# Sequence changes in a minibinder designed against RuvA

The target is the Holliday junction branch migration complex subunit RuvA from Synechococcus sp.

Target sequence: MIAFLSGHLVAIEWGERSSLTVEVQGIGYRVKAPARFLKQLPPIGEPVRVFTHLVVRETELVLYGFGSPAERDVFVELIKVSGVGPALGLALLNTFGLPELVQAVVTENVRLLSLTPGVGHKTAQRLALELKTKLAHWRQGLENADRPLAGGPPPAIREEVEMALLALGYSLQEIQAALQALPSQPRPTEEWLRDAITYLSRQP

Starting binder sequence: GPERRPRYTEEEEREVLRFLFENFGPSILEFFEENDIDLPSTYGFSPEEREAARRRYKKIIRELLQ

Folding the sequences together gives this model.
């Protein structure tokens, strides 16, 4: 199956058919993706890697694309739920960052899930009922791997802090280690950034 | 490897500091100046070279804060 595409960004389409086109060895692949992911893409012409899932229907083949294998794998689980097709799966990942979506499902937060356009109370209940155990095990598996899931800032703040620290010249591995090591109490982006810089500046 | 590498010219350094100022406000630049934070691009430098680099970026910070 097509697990990822590695190539150059050729086009971005916004709106109802949010997608990117990736050129790989002279072949243009159109990939549907969350608008949240599209906003993170580099300029047209730059290298990109997109983690994909192919949906096969009698009349069409559709690639769905994500910034990480974890996002793709959660999308695959979402669309297995009765009443949740690829469009709603993308809407869920666009409405929430991946950690918030997983948390909302695992804690059965039906009201929060219902904030997604097209997801009513009934669909939110099915998501929580059918996926709670699967996503709890998936999240536990990631916590046992070398990937941080718990600790550090919320995803929106993490993204801002990571971007700033990358611009300063820290490696992603150093950044992840710093954010994991800091206290997880709630605080604003600027405090997360200052605390991370203090931690990183004291490490050899 | 995990070691930090020099990657910034003076102009790139100015652009990074301006980015921080525009996105996080003046207090983050004041934090750098007050705490003598070494930029990662200088981690392989001698103590004298790091001090010279700190003088350069502090000048940029003062210009941005005006």
């Amino acid at each position: 199956m097509i697990a990822f595409l590695s190539g150059h960004l050729v086009a971005i389409e916004w709106g109802e058919r949010s997608s990117l086109t990736v050129e790989v060895q002279g072949i243009g692949y159109r990939v549907k993706a969350p608008a949240r992911f599209l906003k993170q893409l580099p300029p047209i012409g730059e290298p990109v890697r997109v983690f994909t899932h192919l949906v096969v229907r009698e009349t069409e083949l559709v690639l769905y694309g994500f910034g990480s294998p974890a996002e793709r794998d959660v999308f695959v689980e979402l669309i297995k739920v009765s009443g949740v097709g690829p469009a709603l799966g993308l809407a869920l990942l666009n409405t929430f960052g991946l950690p918030e979506l997983v948390q909302a499902v695992v804690t059965e937060n039906v009201r929060l899930l219902s904030l997604t356009p097209g997801v009513g109370h009934k669909t939110a209940q099915r998501l929580a009922l059918e996926l709670k155990t699967k996503l709890a095990h998936w999240r536990q598996g990631l916590e046992n791997a070398d990937r941080p899931l718990a600790g550090g800032p919320p995803p929106a703040i993490r993204e801002e802090v990571e971007m700033a620290l990358l611009a300063l010249g820290y490696s992603l591995q150093e950044i992840q280690a710093a954010l994991q090591a800091l206290p997880s109490q709630p605080r604003p982006t600027e405090e997360w950034l200052r605390d991370a810089i203090t931690y990183l500046s004291r490490q050899p | 490897g995990p070691e930090r590498r020099p990657r910034y010219t003076e102009e790139e350094e100015r652009e990074v500091l301006r980015f921080l100022f525009e996105n996080f406000g003046p207090s983050i630049l004041e934090f750098f100046e007050e705490n003598d934070i070494d930029l990662p691009s200088t981690y392989g430098f001698s103590p004298e070279e790091r001090e010279a680099a700190r003088r350069r970026y502090k000048k940029i910070i003062r210009e941005l804060l005006q």

All structures and effects described here are computed predictions, and none has been checked by experiment.

Trial 1. Changing tyrosine 43 to arginine, in a binder loop, gives a predicted gain over the starting design. Tyr43 lies against target Tyr170 and hydrogen-bonds to it, whereas Arg43 forms a salt bridge with target Glu174. The charge pair apparently outweighs both the old ring contact and a lost contact between binder Val16 and target Leu168. This variant becomes the working design, the reference for subsequent changes.

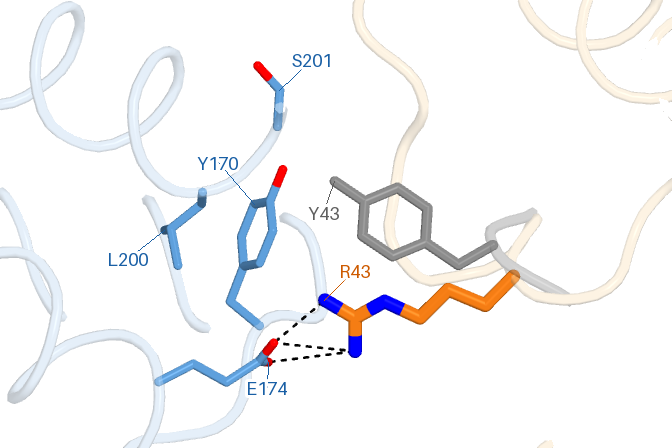
Tyrosine 43 to arginine, with the old side chain gray, the new one orange, and target Tyr170, Glu174, Leu200 and Ser201 blue. Dashes in these pictures mark polar contacts in a single prediction; the text follows the consensus of the predictions, so the two can differ.

Trial 2. Arginine 5 to histidine, phenylalanine 19 to valine, serine 27 to asparagine and aspartate 38 to valine together cause a large predicted loss. In the working design, Phe19 in helix 1 rests on target Ala167 and Ser27 in helix 2 hydrogen-bonds to target Glu190, while the two loop residues make little or no contact. The variant cannot be placed reliably, and no single change can be blamed.

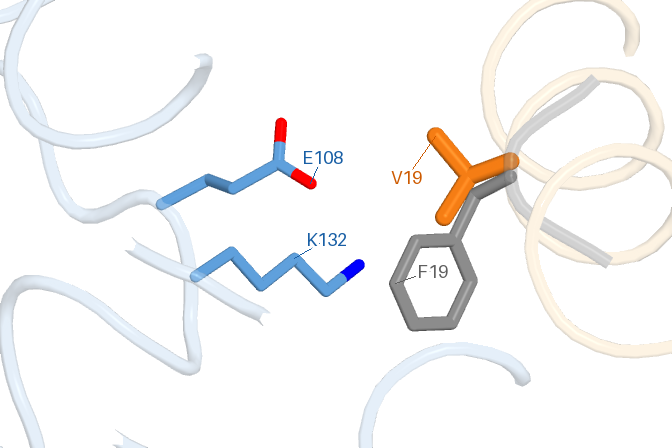
Phenylalanine 19 to valine, with target Glu108 and Lys132.

Trial 3. With arginine 5 to proline, tyrosine 8 to tryptophan, aspartate 38 to proline and phenylalanine 45 to methionine, all in loops, predicted affinity decreases. Trp8 settles against target Leu168 and Gly169, and Pro38 against target Ser201. However, binder Leu20 loses target Ala164 and binder Phe24 loses target Thr189, suggesting that added loop contacts do not compensate for looser packing of helix 1. The set is dropped.

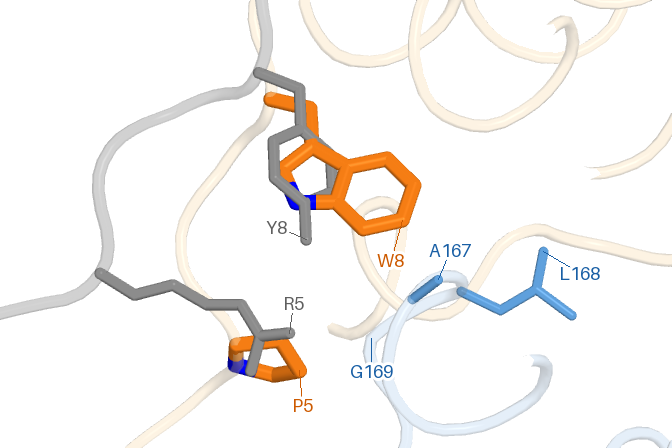
Tyrosine 8 to tryptophan and arginine 5 to proline, with target Ala167, Leu168 and Gly169.

Trial 4. Combining leucine 20 to valine, isoleucine 37 to asparagine, aspartate 38 to tyrosine and leucine 39 to tryptophan is expected to reduce affinity sharply. Binder Leu20 had covered target Ala164 and Leu168, and loop residue Ile37 had met target Ile197 and Ser201. Shortening one nonpolar side chain and making the other polar may weaken this packing, but the variant yields no dependable structure and is discarded.

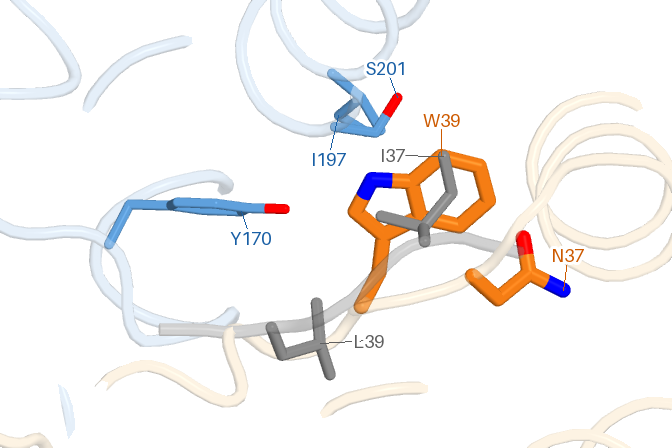
Leucine 39 to tryptophan and isoleucine 37 to asparagine, with target Tyr170, Ile197 and Ser201.

Trial 5. Serine 27 to asparagine, alone, leaves predicted affinity essentially unchanged. The serine's hydrogen bond to target Glu190 gives way to a glancing contact, while binder Pro2 and Arg5 pick up target Glu174 and Ser171, respectively. The bond seems dispensable or compensated, so this change alone is unlikely to explain trial 2. Ser27 stays.

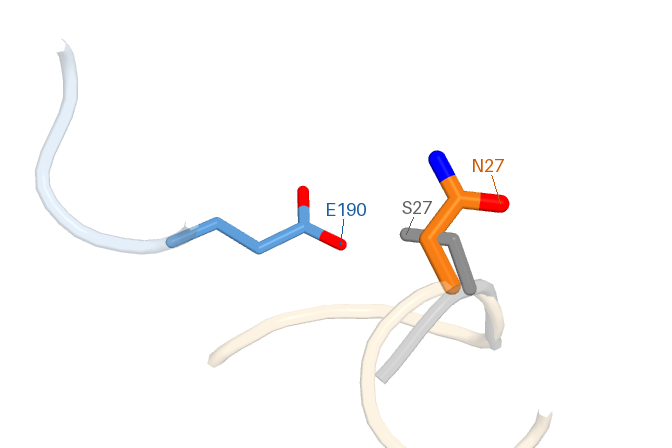
Serine 27 to asparagine, with target Glu190.

Trial 6. Asparagine 23 to arginine, in helix 1, is expected to enhance affinity. Asn23 has no stable partner, but the longer, positively charged arginine forms a salt bridge with target Glu160, and the binder shifts on the target. As in trial 1, reaching an acidic side chain is the likely benefit. Arg23 joins the working design.

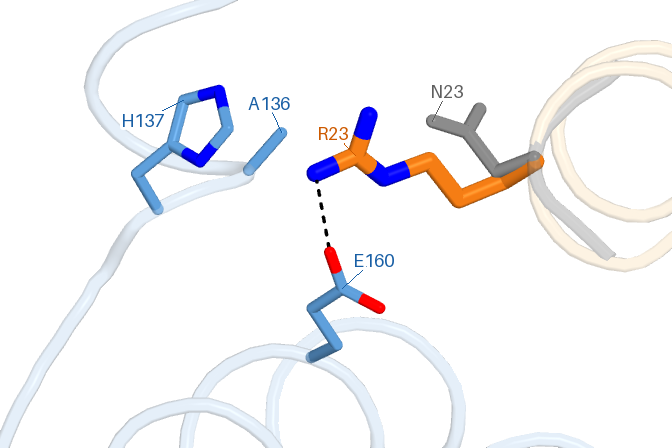
Asparagine 23 to arginine, with target Ala136, His137 and Glu160.

Trial 7. After glutamate 12 to glutamine, phenylalanine 31 to glutamine, proline 40 to isoleucine and arginine 43 to tyrosine, the modelled interface deteriorates severely. The set removes the charges that paired binder Glu12 with target Arg111 and binder Arg43 with target Glu174. It also replaces the Phe31 ring lying on target Arg194 and Ile197, and the proline against target Gly169 and Tyr170. With no credible binding mode, these effects cannot be separated, and nothing is kept.

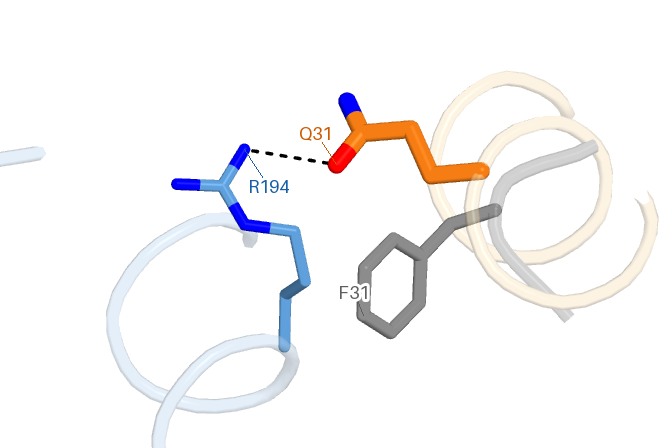
Phenylalanine 31 to glutamine, with target Arg194.

Trial 8. Phenylalanine 19 to leucine, in helix 1, produces a predicted loss. The ring touches target Val106 and Met163, whereas leucine retains only Met163. One helical turn away, binder Arg23 loses its salt bridge to target Glu160 and approaches the like-charged target Arg139. The cost may therefore come partly from this neighbour rather than from side-chain size. Phe19 is retained.

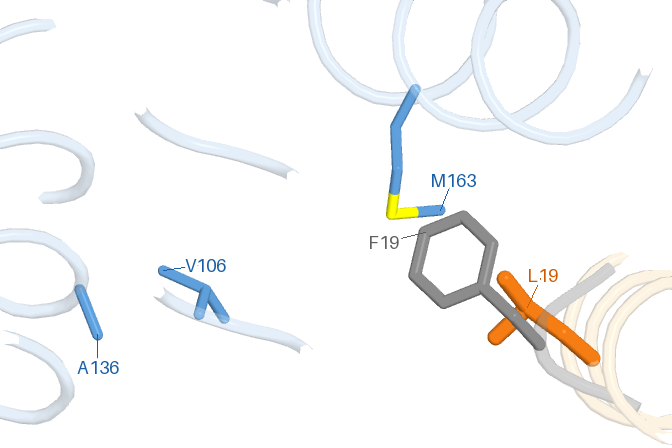
Phenylalanine 19 to leucine, with target Val106, Ala136 and Met163.

Trial 9. Phenylalanine 19 to methionine is predicted to be roughly neutral. The flexible side chain gives up the ring's packing and only grazes target Arg111, Ala164 and Ala167, while binder Arg7 gains target Thr95 and Pro117. The contacts at position 19 do not explain why methionine fares better than leucine. The working design stands.

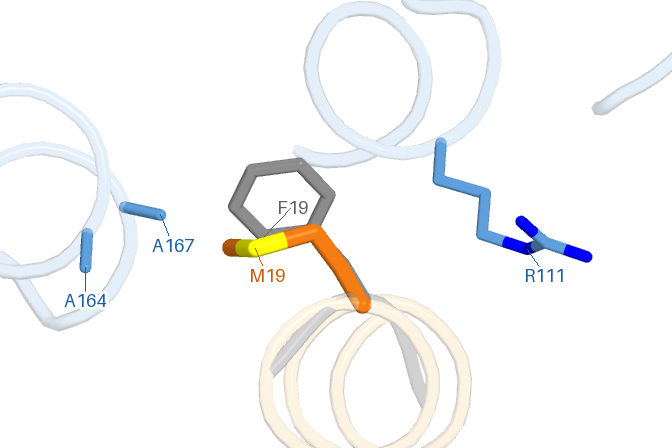
Phenylalanine 19 to methionine, with target Arg111, Ala164 and Ala167.

Trial 10. With arginine 23 to glutamine, serine 27 to asparagine, proline 40 to aspartate and arginine 43 to valine, predicted affinity decreases steeply. Neither arginine's replacement can form a salt bridge with target Glu160 or Glu174, and aspartate brings a charge to the position that sat against target Gly169 and Tyr170. Any of these could contribute, but the complex is too uncertain to tell. The set is rejected.

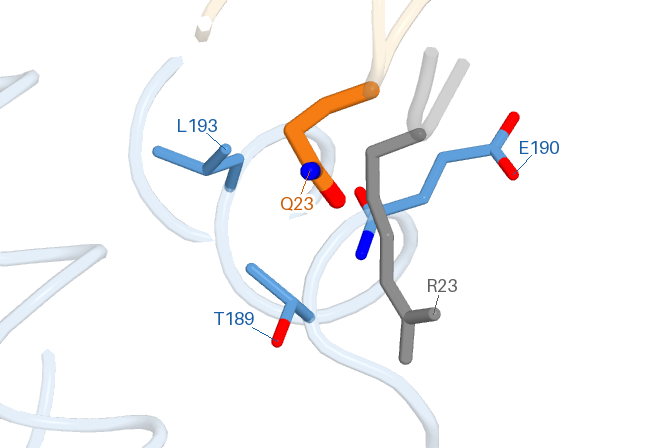
Arginine 23 to glutamine, with target Thr189, Glu190 and Leu193.

Trial 11. Tyrosine 8 to tryptophan, arginine 23 to aspartate, arginine 43 to tyrosine and proline 47 to glutamate are jointly expected to reduce affinity. Asp23 finds a salt bridge with target Arg49 and a hydrogen bond with target Ser6, but sits near the like-charged target Glu160. Tyr43 merely brushes target Glu174 and nearby residues, Trp8 lies on target Ala167 and Leu168, and Glu47 in helix 3 has no partner. Losing both arginine salt bridges plausibly dominates, and no change is adopted.

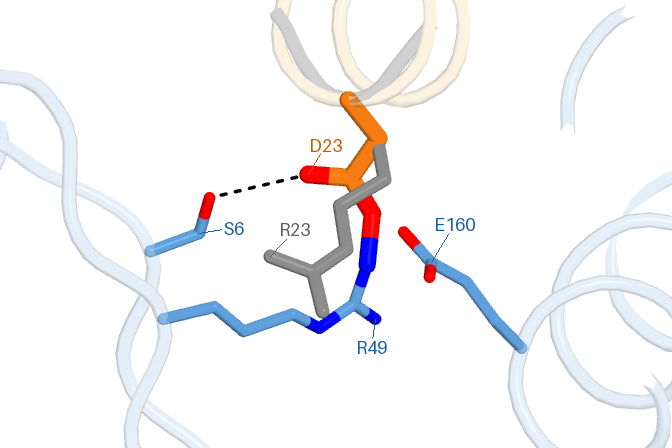
Arginine 23 to aspartate, with target Ser6, Arg49 and Glu160.

Trial 12. Tyrosine 8 to tryptophan, by itself, brings no clear predicted gain or loss. This loop position trades a hydrogen bond to target Gln103 for contact between the larger ring and target Ala167, Leu168 and Gly169. The exchange appears even, which points toward the accompanying changes in trials 3 and 11. Tyr8 remains.

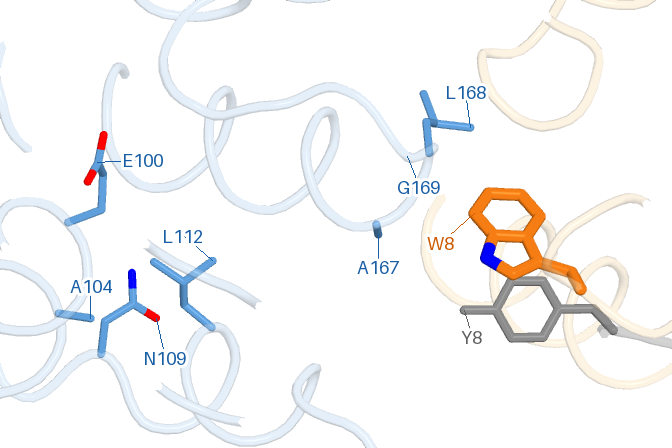
Tyrosine 8 to tryptophan, with target residues including Ala167, Leu168 and Gly169.

Trial 13. With arginine 4 to glutamate, glutamate 15 to asparagine, leucine 17 to phenylalanine and glutamate 22 to lysine, the modelled interface improves slightly. None of the old residues contacts the target consistently. In helix 1, Asn15 now hydrogen-bonds to the backbone of target Thr107 and Lys22 leans on target Ala136, while Glu4 and Phe17 remain unengaged. Binder Tyr8 and Glu12 also reach Thr107. A broader helix 1 footprint may explain the small gain, although no change is isolated. All four are carried forward.

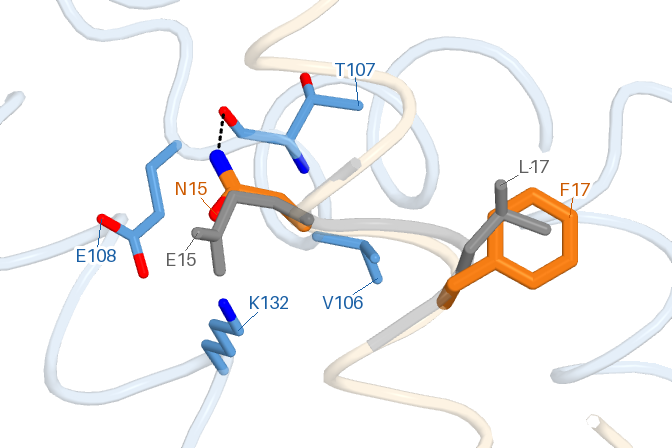
Glutamate 15 to asparagine and leucine 17 to phenylalanine, with target Val106, Thr107, Glu108 and Lys132.

Trial 14. Leucine 39 to methionine, in the loop after helix 2, has little effect on predicted affinity. Leucine only skims target Leu168, whereas the longer methionine makes fuller nonpolar contact with it. Binder Phe19 and Arg23 also gain contacts, yet these additions bring no evident advantage, and Leu39 is kept.

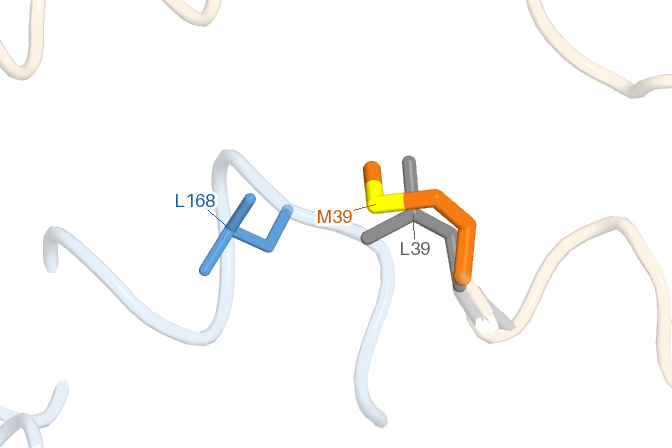
Leucine 39 to methionine, with target Leu168.

Trial 15. Arginine 5 to lysine, phenylalanine 24 to tyrosine, isoleucine 28 to lysine and isoleucine 37 to methionine give a large predicted loss. Phe24 in helix 1 had nestled among target Glu160, Ala164, Thr189 and Leu193, with Ile28 in helix 2 sharing Leu193 and binder Ile37 covering target Ile197. Introducing a hydroxyl and a charge into this largely nonpolar cluster is probably costly, though no trustworthy structure emerges to support that. The set is discarded.

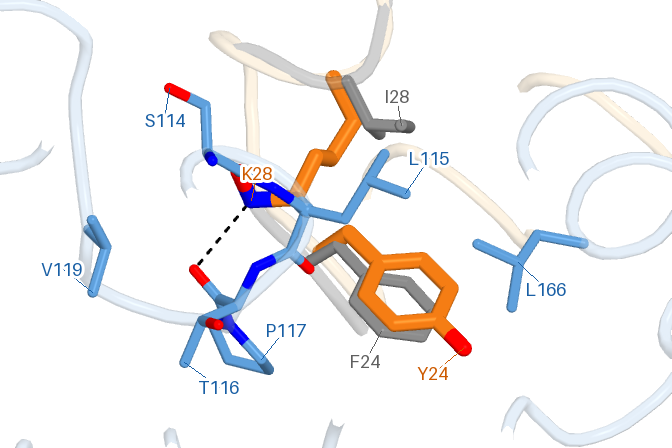
Isoleucine 28 to lysine and phenylalanine 24 to tyrosine, with target residues including Leu115, Pro117 and Leu166.

Trial 16. On changing phenylalanine 32 to methionine, in helix 2, predicted affinity decreases. Both side chains touch target Leu168 and Ile197, so the partners alone do not explain the result. A rigid ring may fill this space better than a flexible chain. Phe32 stays.

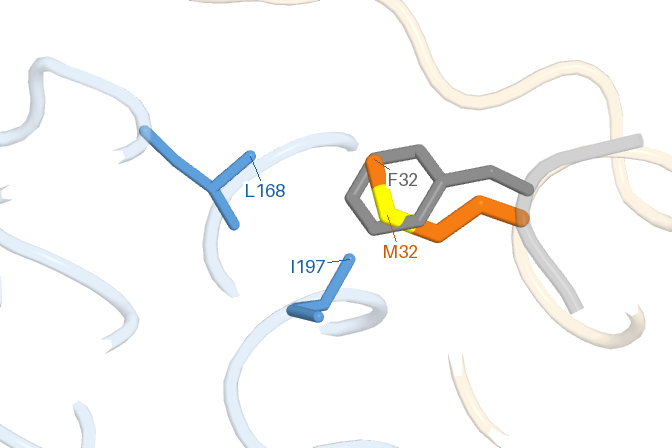
Phenylalanine 32 to methionine, with target Leu168 and Ile197.

Trial 17. Glutamate 13 to glutamine, asparagine 15 to arginine, phenylalanine 32 to leucine and isoleucine 61 to phenylalanine leave predicted affinity about level. The binder shifts, and position 15 exchanges target Thr107 for a hydrogen bond to the backbone of target Leu115 and contact with target Pro117. Leu32 keeps target Ile197 but not Leu168, while binder Gln13 and Phe61 have no lasting partners. The new contacts may offset those lost, and the working design is unchanged.

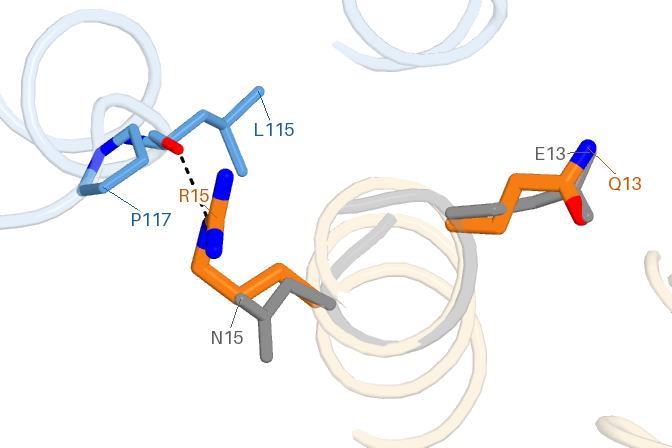
Asparagine 15 to arginine and glutamate 13 to glutamine, with target Leu115 and Pro117.

Trial 18. Phenylalanine 19 to valine, now alone, is expected to leave affinity much the same. The ring spans target Val106, Leu135 and Ala167, whereas valine meets target Gln103, Val106 and Thr107 as the binder repositions. A smaller nonpolar side chain can apparently find alternative packing here, although leucine did not in an earlier background. The change is not adopted.

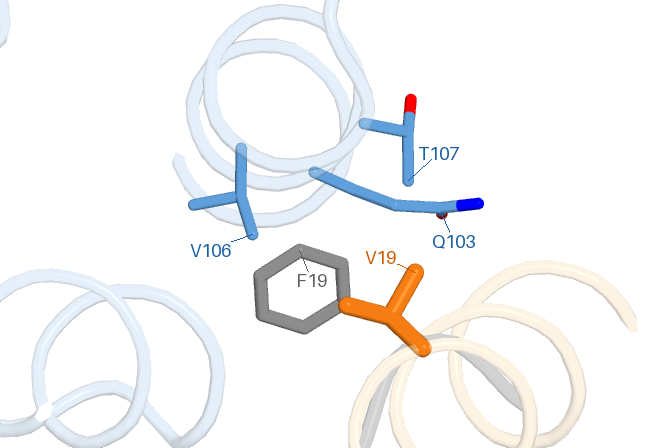
Phenylalanine 19 to valine, with target Gln103, Val106 and Thr107.

Trial 19. Proline 40 to valine results in a predicted loss. Valine preserves the loop's contacts with target Leu168, Gly169 and Tyr170, and adds a main-chain hydrogen bond to Leu168. However, binder Val16 and Leu20 both lose Leu168, and binder Arg23 loses its salt bridge to target Glu160. Proline's rigid backbone may help keep helix 1 seated, and it is retained.

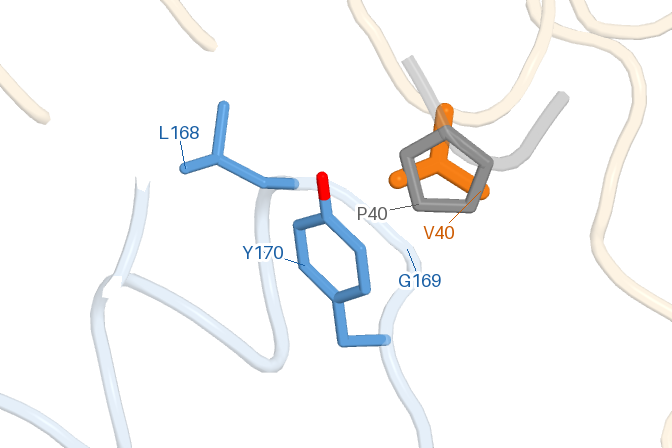
Proline 40 to valine, with target Leu168, Gly169 and Tyr170.

The best design overall is that of trial 13, which differs from the start by Glu4, Asn15, Phe17, Lys22, Arg23 and Arg43. It shows a large predicted gain over the starting design, and its interface is modelled with moderate confidence.

Final binder sequence: GPEERPRYTEEEERNVFRFLFKRFGPSILEFFEENDIDLPSTRGFSPEEREAARRRYKKIIRELLQ

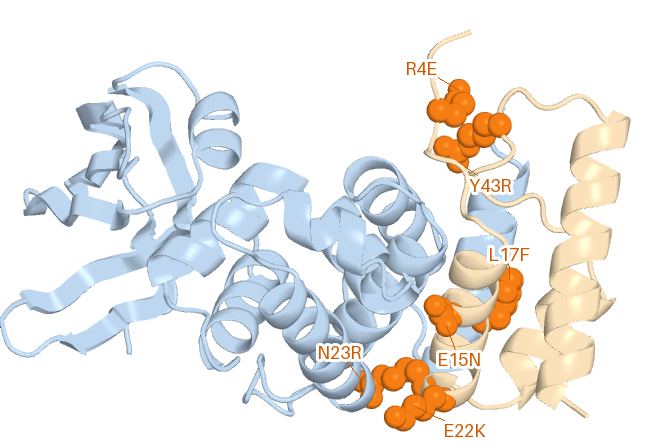
The final complex, with the target pale blue, the binder pale orange, and side chains that differ from the start as orange spheres.

The predictions favor a binder that covers target Ala164, Ala167, Leu168, Leu193 and Ile197 with nonpolar side chains, here Val16, Leu20, Phe24, Ile28, Phe31, Phe32 and Ile37. Around this patch they favor arginine at binder positions 23 and 43, paired with target Glu160 and Glu174. These are the only changes that give a predicted gain alone. Asn15 and Lys22 extend the binder's reach to target Thr107 and Ala136, but their support is limited to a slight, shared gain.

Proline is preferred to valine at binder position 40, and phenylalanine to methionine at 32. Position 19 accepts methionine or valine in place of phenylalanine, but fares worse with leucine. Tryptophan at 8, asparagine at 27 and methionine at 39 are tolerated without benefit, so extra contact alone is a poor guide. The predictions disfavor removing the two arginines or putting polar or charged groups at binder positions 24, 28, 31, 37 and 40, although the evidence against those groups comes only from combined changes.